# Designing a Minibinder for Cytochrome c-551

A protein surface that mixes charged and nonpolar groups poses an awkward chemical problem: a binder must cover the nonpolar patches without burying charges that find no partner. The site on cytochrome c-551 from Pseudomonadota was of this kind, with lysines and glutamates lying among leucine, valine, isoleucine and threonine on helices and loops.

Target sequence: MTRTLSIRQALTVAALASATLFSSSAFAFDAAAADATLRREGCFKCHAADRKKDGPTYREVAARYKGKPDAEKRLLTHITTGEKAKFADGHEEDHKIIKTKDVNEIKNAIQWILSL

Starting binder, 66 residues: SPPPGQMSDMELIVALVDAVDNDLNLDFDQWIRDAAAQGQQISPEMQRELRDTFERARRRARAAAQ

Predicted complex (target, then binder):
């Protein structure tokens, strides 16, 4: 009635499950929504993903936070409270404050930036 | 994700900034006590981060109001 599974079959199933878990490390963001948020908030006046403007590129921002466990909170604080930002000519100003209070929208934009 | 009925760290930050924007005389210690009275758990480390956030947000909001 019941068939016993061989040791090889059990190991094969475990290996497939492990491979699936490895594949599930994709970022959970919507790039089109992130673009819309950043455009509406005026962020592209000073930033682009790869082209330097008055502010650093978003790829440079992502690199600055690579491997830091609190990167999302740090970026959130930066753009919601207006921390000092250093411009290309060396002067500093308070960073522009994002107007939306929608945590999910802000988080999505930050996650897209950090994915670069 | 936070337990049911708990706000995440990012939600706390946004809520605090919003509260400061709507009340330039917000009492931070009272805000923390009110959250605790509603069952919100906030670690000592997060309370320190929120205080720094509060001070920066208040400075910015008061400057913008002039």
């Amino acid at each position: 009635m019941t068939r016993t599974l061989s040791i090889r079959q059990a190991l094969t199933v475990a290996a497939l499950a492990s491979a699936t878990l490895f594949s599930s490390s994709a970022f959970a963001f919507d790039a089109a929504a992130a673009d819309a948020t950043l455009r509406r908030e005026g962020c592209f006046k000073c930033h682009a993903a790869d082209r330097k403007k008055d502010g650093p590129t978003y790829r440079e921002v992502a690199a600055r936070y690579k491997g830091k466990p609190d990167a999302e909170k740090r970026l959130l604080t930066h753009i919601t409270t207006g921390e000092k930002a250093k411009f290309a000519d060396g002067h500093e100003e308070d960073h522009k404050i994002i107007k939306t209070k929608d945590v999910n929208e802000i988080k999505n934009a930050i996650q897209w930036i950090l994915s670069l | 994700s936070p337990p049911p009925g708990q706000m995440s760290d990012m939600e706390l930050i946004v809520a605090l900034v919003d509260a400061v924007d709507n009340d330039l005389n917000l009492d931070f210690d009272q805000w923390i006590r009110d959250a605790a009275a509603q069952g919100q758990q906030i670690s000592p480390e997060m309370q320190r981060e929120l205080r720094d956030t509060f001070e920066r947000a208040r400075r910015r909001a008061r400057a913008a109001a002039q």

All structures and binding outcomes here were computed, and none was checked by experiment. Each round altered the binder, and a variant replaced the working design only if it was predicted to be better.

## The binder's first helix

Round 1 made the change M10->A, at a methionine resting against the target's E72, L76 and K107. With it, the binder was predicted to hold the target less firmly. No reliable bound arrangement emerged, perhaps because alanine was too short to reach those neighbours.

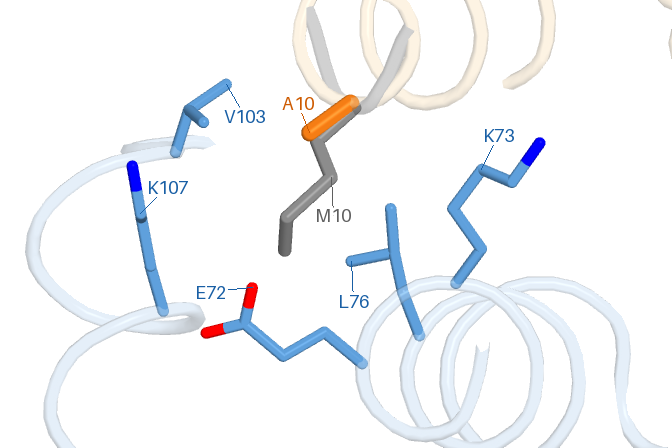
M10->A overlaid on the earlier pose near target E72, L76 and K107, with the old side chain gray, the new one orange and target residues blue. Here and below, any dashes link polar atoms that lie close in one sampled model; some don't hold up in repeat predictions, and the text doesn't count them.

Round 2 combined M10->Q and V17->L with R60->Y in the third helix. V17 had grazed the target's T80, T81 and K101, while R60 lay against target I97. Modelled binding dropped. The complex became uncertain, and this round could not apportion blame among the three changes.

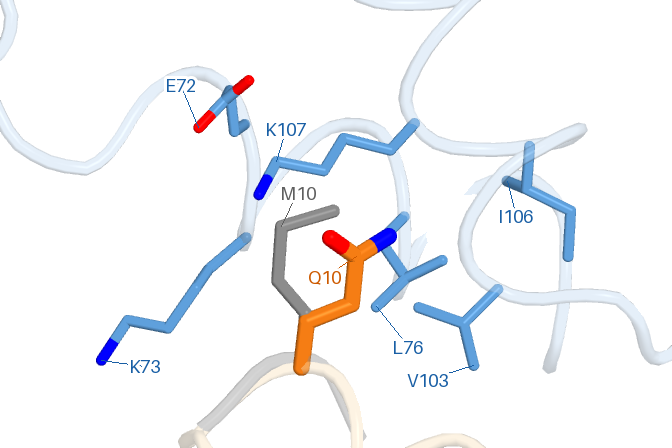
M10->Q overlaid on the earlier pose near target E72, L76 and K107.

Round 3 introduced D18->Q, where the aspartate had leaned on the target's K101. The prediction was a loss in affinity relative to the working design. Placement of the binder was doubtful, but losing a negative charge beside the lysine was a plausible cause.

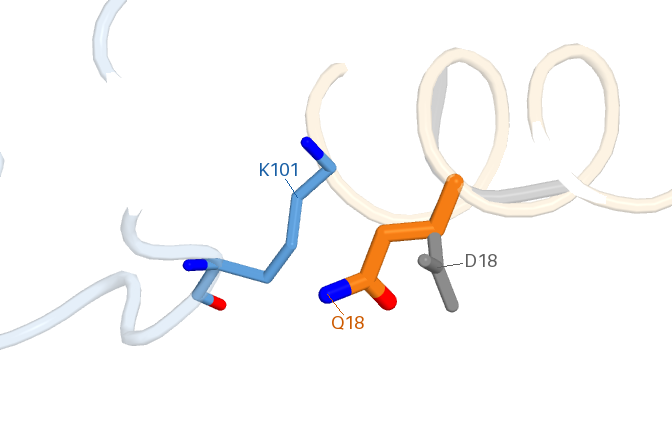
D18->Q overlaid on the earlier pose beside target K101.

Round 4 applied I13->P to an isoleucine touching the target's K73 and L76. The change was predicted to be strongly affinity-reducing, and it left no dependable complex. Proline lacks a backbone amide hydrogen, so it probably distorted the helix besides removing nonpolar contact.

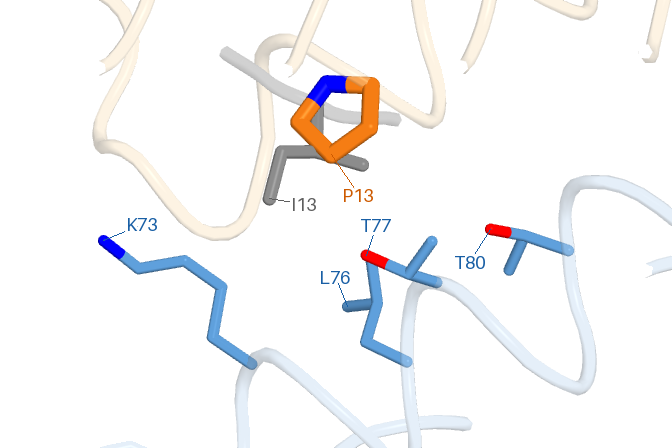
I13->P with target K73, L76, T77 and T80.

Round 5 tested V17->E, at the valine that skimmed target T80, T81 and K101. The calculations suggested that this left affinity much lower. With no trustworthy structure to inspect, one could only infer that a longer, charged side chain fitted poorly beside the threonines.

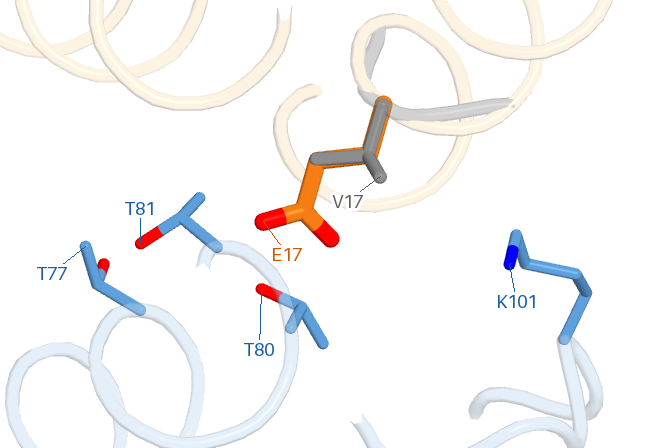
V17->E overlaid on the earlier pose near target T80, T81 and K101.

Round 6 returned to the aspartate beside target K101 with D18->L. The binder was predicted to hold the target far less firmly, and its position was unresolved. Leucine roughly matches aspartate in shape, which pointed to the loss of charge and polarity as the cause.

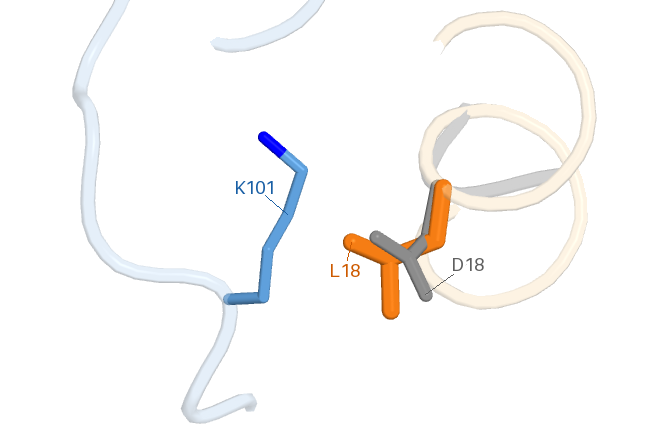
D18->L overlaid on the earlier pose beside target K101.

Round 7 reversed a charge with E11->K, at a glutamate lying against the target's V103. Binding fell in the model, with no settled complex. An added positive charge may have been unwelcome near the target's K101 and K107.

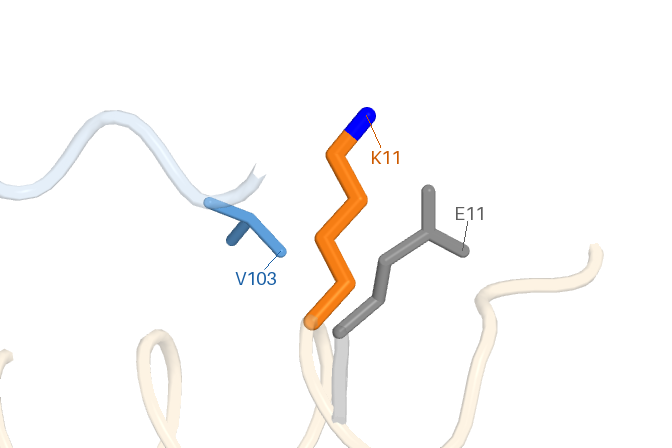
E11->K beside target V103.

## Around the target's K101 and K73

Round 8 made D21->S, replacing an aspartate that formed a salt bridge with target K101. Predicted affinity was about level with the working design, which was retained. The serine made no lasting contact, while binder V17 settled against target T80. Binder R56 lost its hydrogen bond to target T81 and its packing against E83, and approached the like-charged target R74. The salt bridge at position 21 thus appeared dispensable.

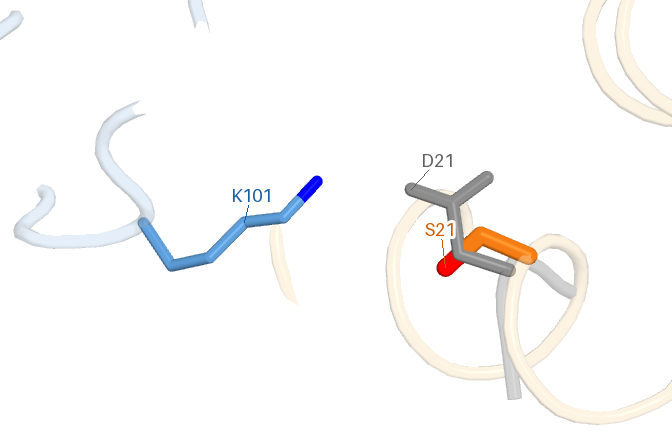
D21->S beside target K101.

Round 9 examined V17->L alone, at the light contact with target T80, T81 and K101. It was classed as affinity-reducing in the prediction, and gave no convincing complex. As with glutamate, the space may have been too tight for anything longer than valine.

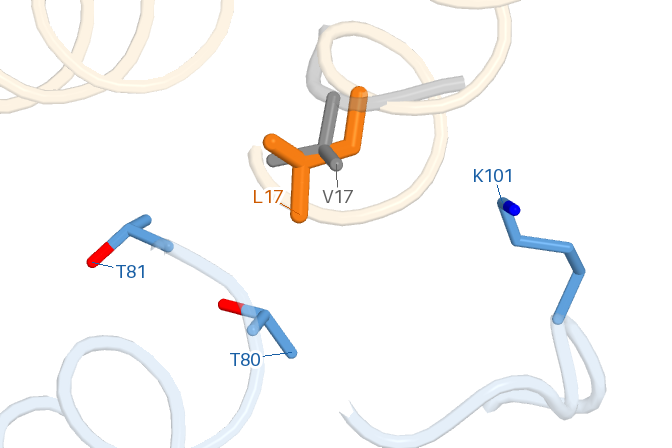
V17->L with target T80, T81 and K101.

Round 10 placed an aromatic ring at the aspartate touching target K101, through D18->Y. This seemed to leave computed affinity lower. The bound geometry was unclear, but three uncharged replacements had now fared worse, implying that the carboxylate mattered.

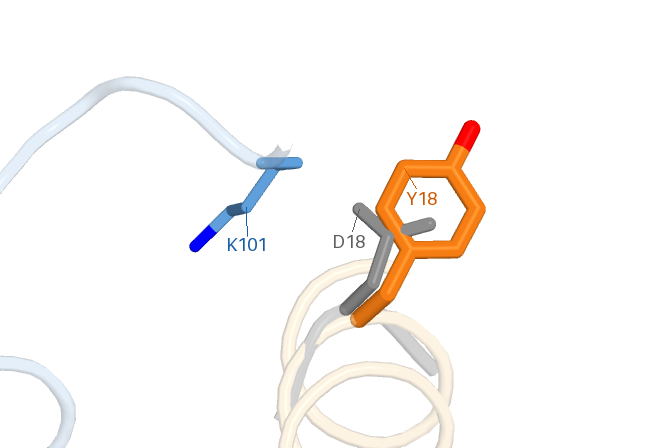
D18->Y beside target K101.

Round 11 moved to the third helix with E49->P, at a glutamate salt-bridged to target K73. The binder's predicted hold weakened, and no reliable placement was found. The lost ion pair and proline's strain on the helix were both possible causes.

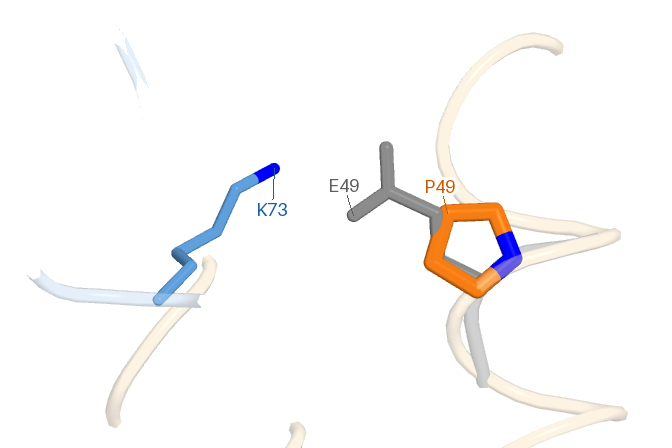
E49->P overlaid on the earlier pose beside target K73.

Round 12 tried D21->L, again at the salt bridge to target K101. Modelled binding dropped, and the arrangement became uncertain. Since serine had been tolerated, the likely problem was a nonpolar group beside the lysine's charged tip.

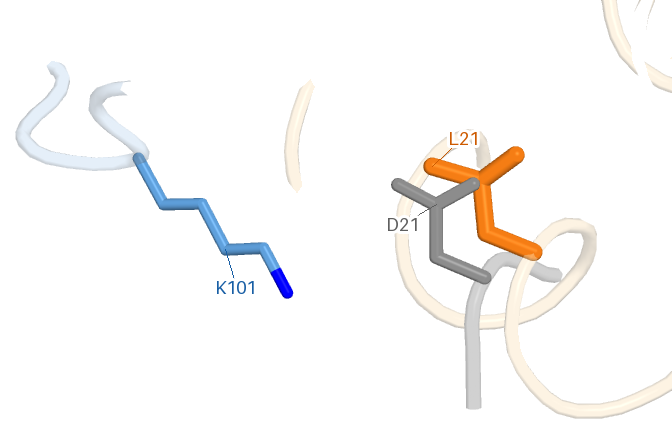
D21->L beside target K101.

## Across the binder's three helices

Round 13 made M10->E, at the methionine touching target E72, L76 and K107. A gain in affinity was predicted, and this variant became the working design. The glutamate lay against target K73 and L76, though close to the like-charged E72. Attraction to the surrounding lysines may have outweighed that repulsion, with the side chain still long enough to reach L76.

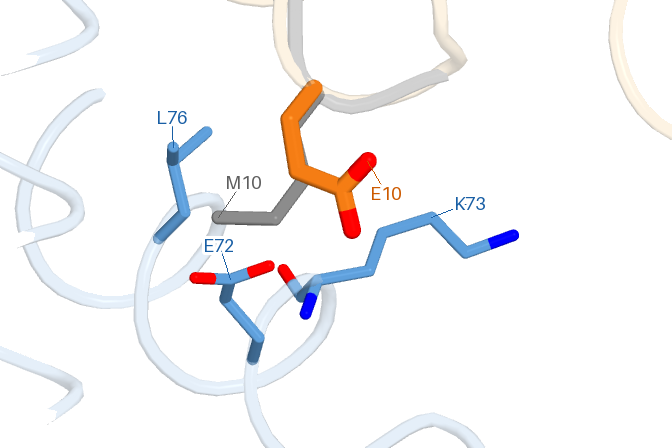
M10->E with target E72, K73 and L76, the old binder overlaid on the new pose.

Round 14 introduced A35->L in the second helix, where the alanine had no persistent target contact. The change was predicted to be roughly affinity-neutral and was not kept. Leucine made no stable contact either, as might be expected outside the interface.

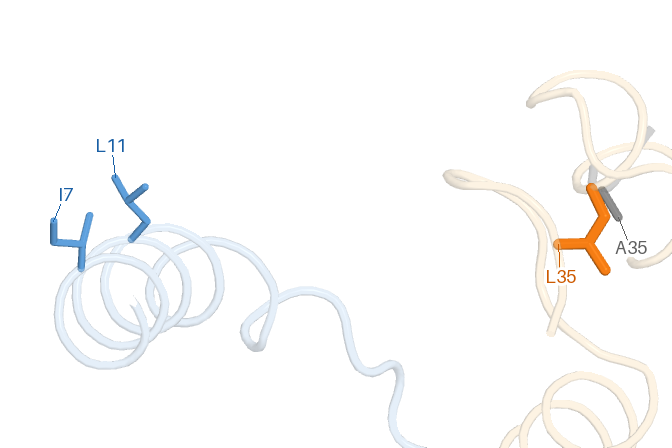
A35->L with target I7 and L11.

Round 15 tested R60->Y alone. In the working design, this arginine touched target G82 and I97 and hydrogen-bonded to the G82 backbone. The calculations put affinity much higher, and the tyrosine was carried forward. It lay against target K96 and I97 and hydrogen-bonded to the I97 backbone. Binder R56 gained a bond to the target's T81 backbone, while binder I13 lost contact with target K73. A broad ring with a polar tip probably suited this loop, offering packing and a hydrogen bond without positive charge. Its benefit had presumably been masked by its companions in round 2.

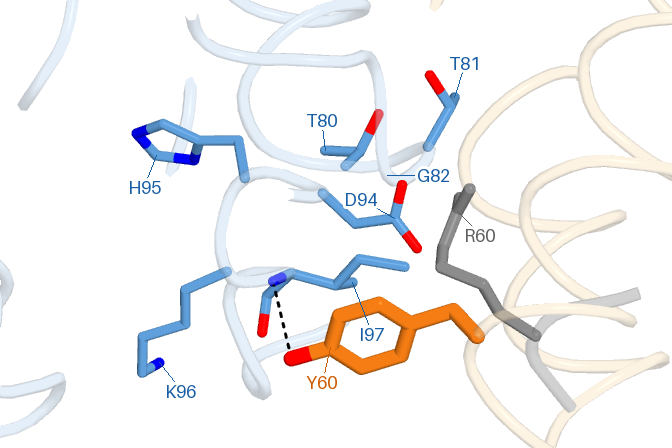
R60->Y with target G82, D94, K96 and I97.

Round 16 applied E11->V to the glutamate against target V103. The binder was predicted to hold the target far less firmly, so the change was dropped. Valine still touched V103, but the distant binder Y60 lost its bond to the target's I97 backbone. The local contacts did not explain so large a loss, although both replacements at position 11 had removed a negative charge.

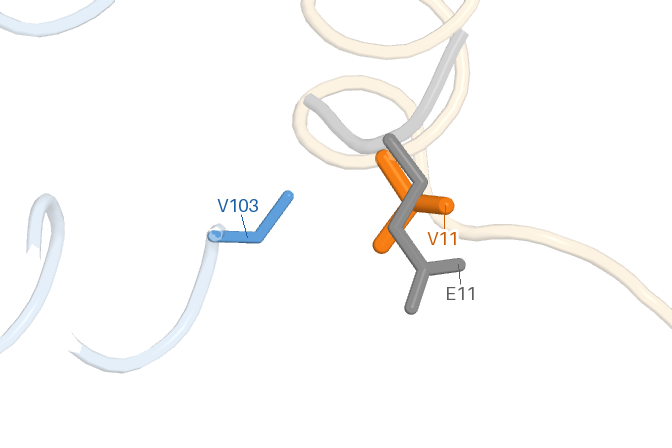
E11->V beside target V103.

Round 17 combined D21->Q, T53->I and E55->D. Binder D21 had been salt-bridged to target K101, T53 had touched target T81, and E55 had no lasting contact. Modelled binding rose, and all three were kept. Q21 hydrogen-bonded to K101, I53 reached target T77 as well as T81, and D55 stayed clear of the target. Binder V17 also came to rest against T81. Fuller packing around the threonines, with a polar partner preserved for the lysine, could explain the gain, but no change could be credited individually.

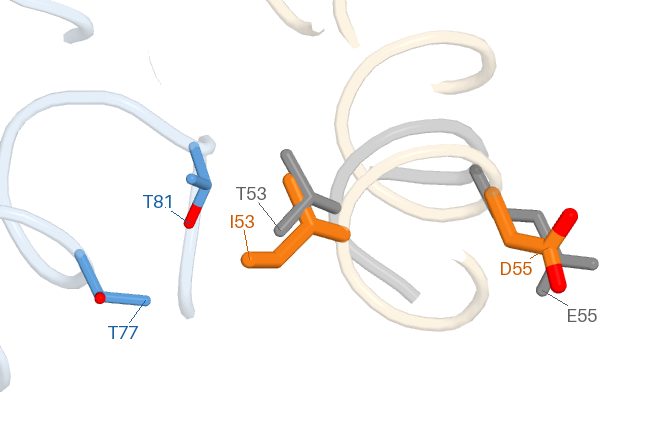
T53->I and E55->D with target T77 and T81.

## The assembled interface

The best design carried M10->E, D21->Q, T53->I, E55->D and R60->Y. Its interface was modelled with confidence, and its predicted binding was far better than that of the starting binder.

Final sequence: SPPPGQMSDEELIVALVDAVQNDLNLDFDQWIRDAAAQGQQISPEMQRELRDIFDRARRYARAAAQ

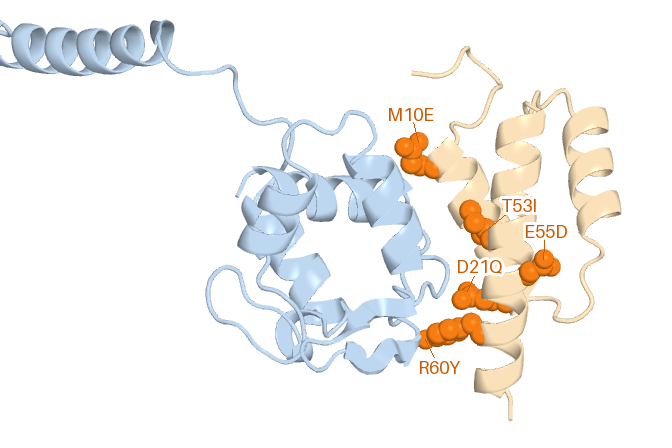
The final complex, with the target pale blue, the binder pale orange and side chains that differ from the start as orange spheres.

## What the target wants from a binder

The predictions favored an acidic first helix facing the target's lysines: binder E10 near target K73 and K107, E11 against V103, and D18 beside K101. Binder D9 and E49 also formed salt bridges with target K73. Position 21 appeared to need polarity more than charge.

Compact nonpolar side chains filled the middle, with binder I13 on target L76, V14 on K101 and V103, V17 on T81, and I53 on T77 and T81. In the third helix, tyrosine at position 60 gave the largest predicted gain, finally contacting target G82, D94 and I97. Binder R56 bonded to target T81 and E83, although, like D9 and V14, it was never varied.

The predictions disfavored proline in the contacting helices, alanine at position 10, loss of the acids at 11 and 18, longer side chains at 17, and leucine at 21.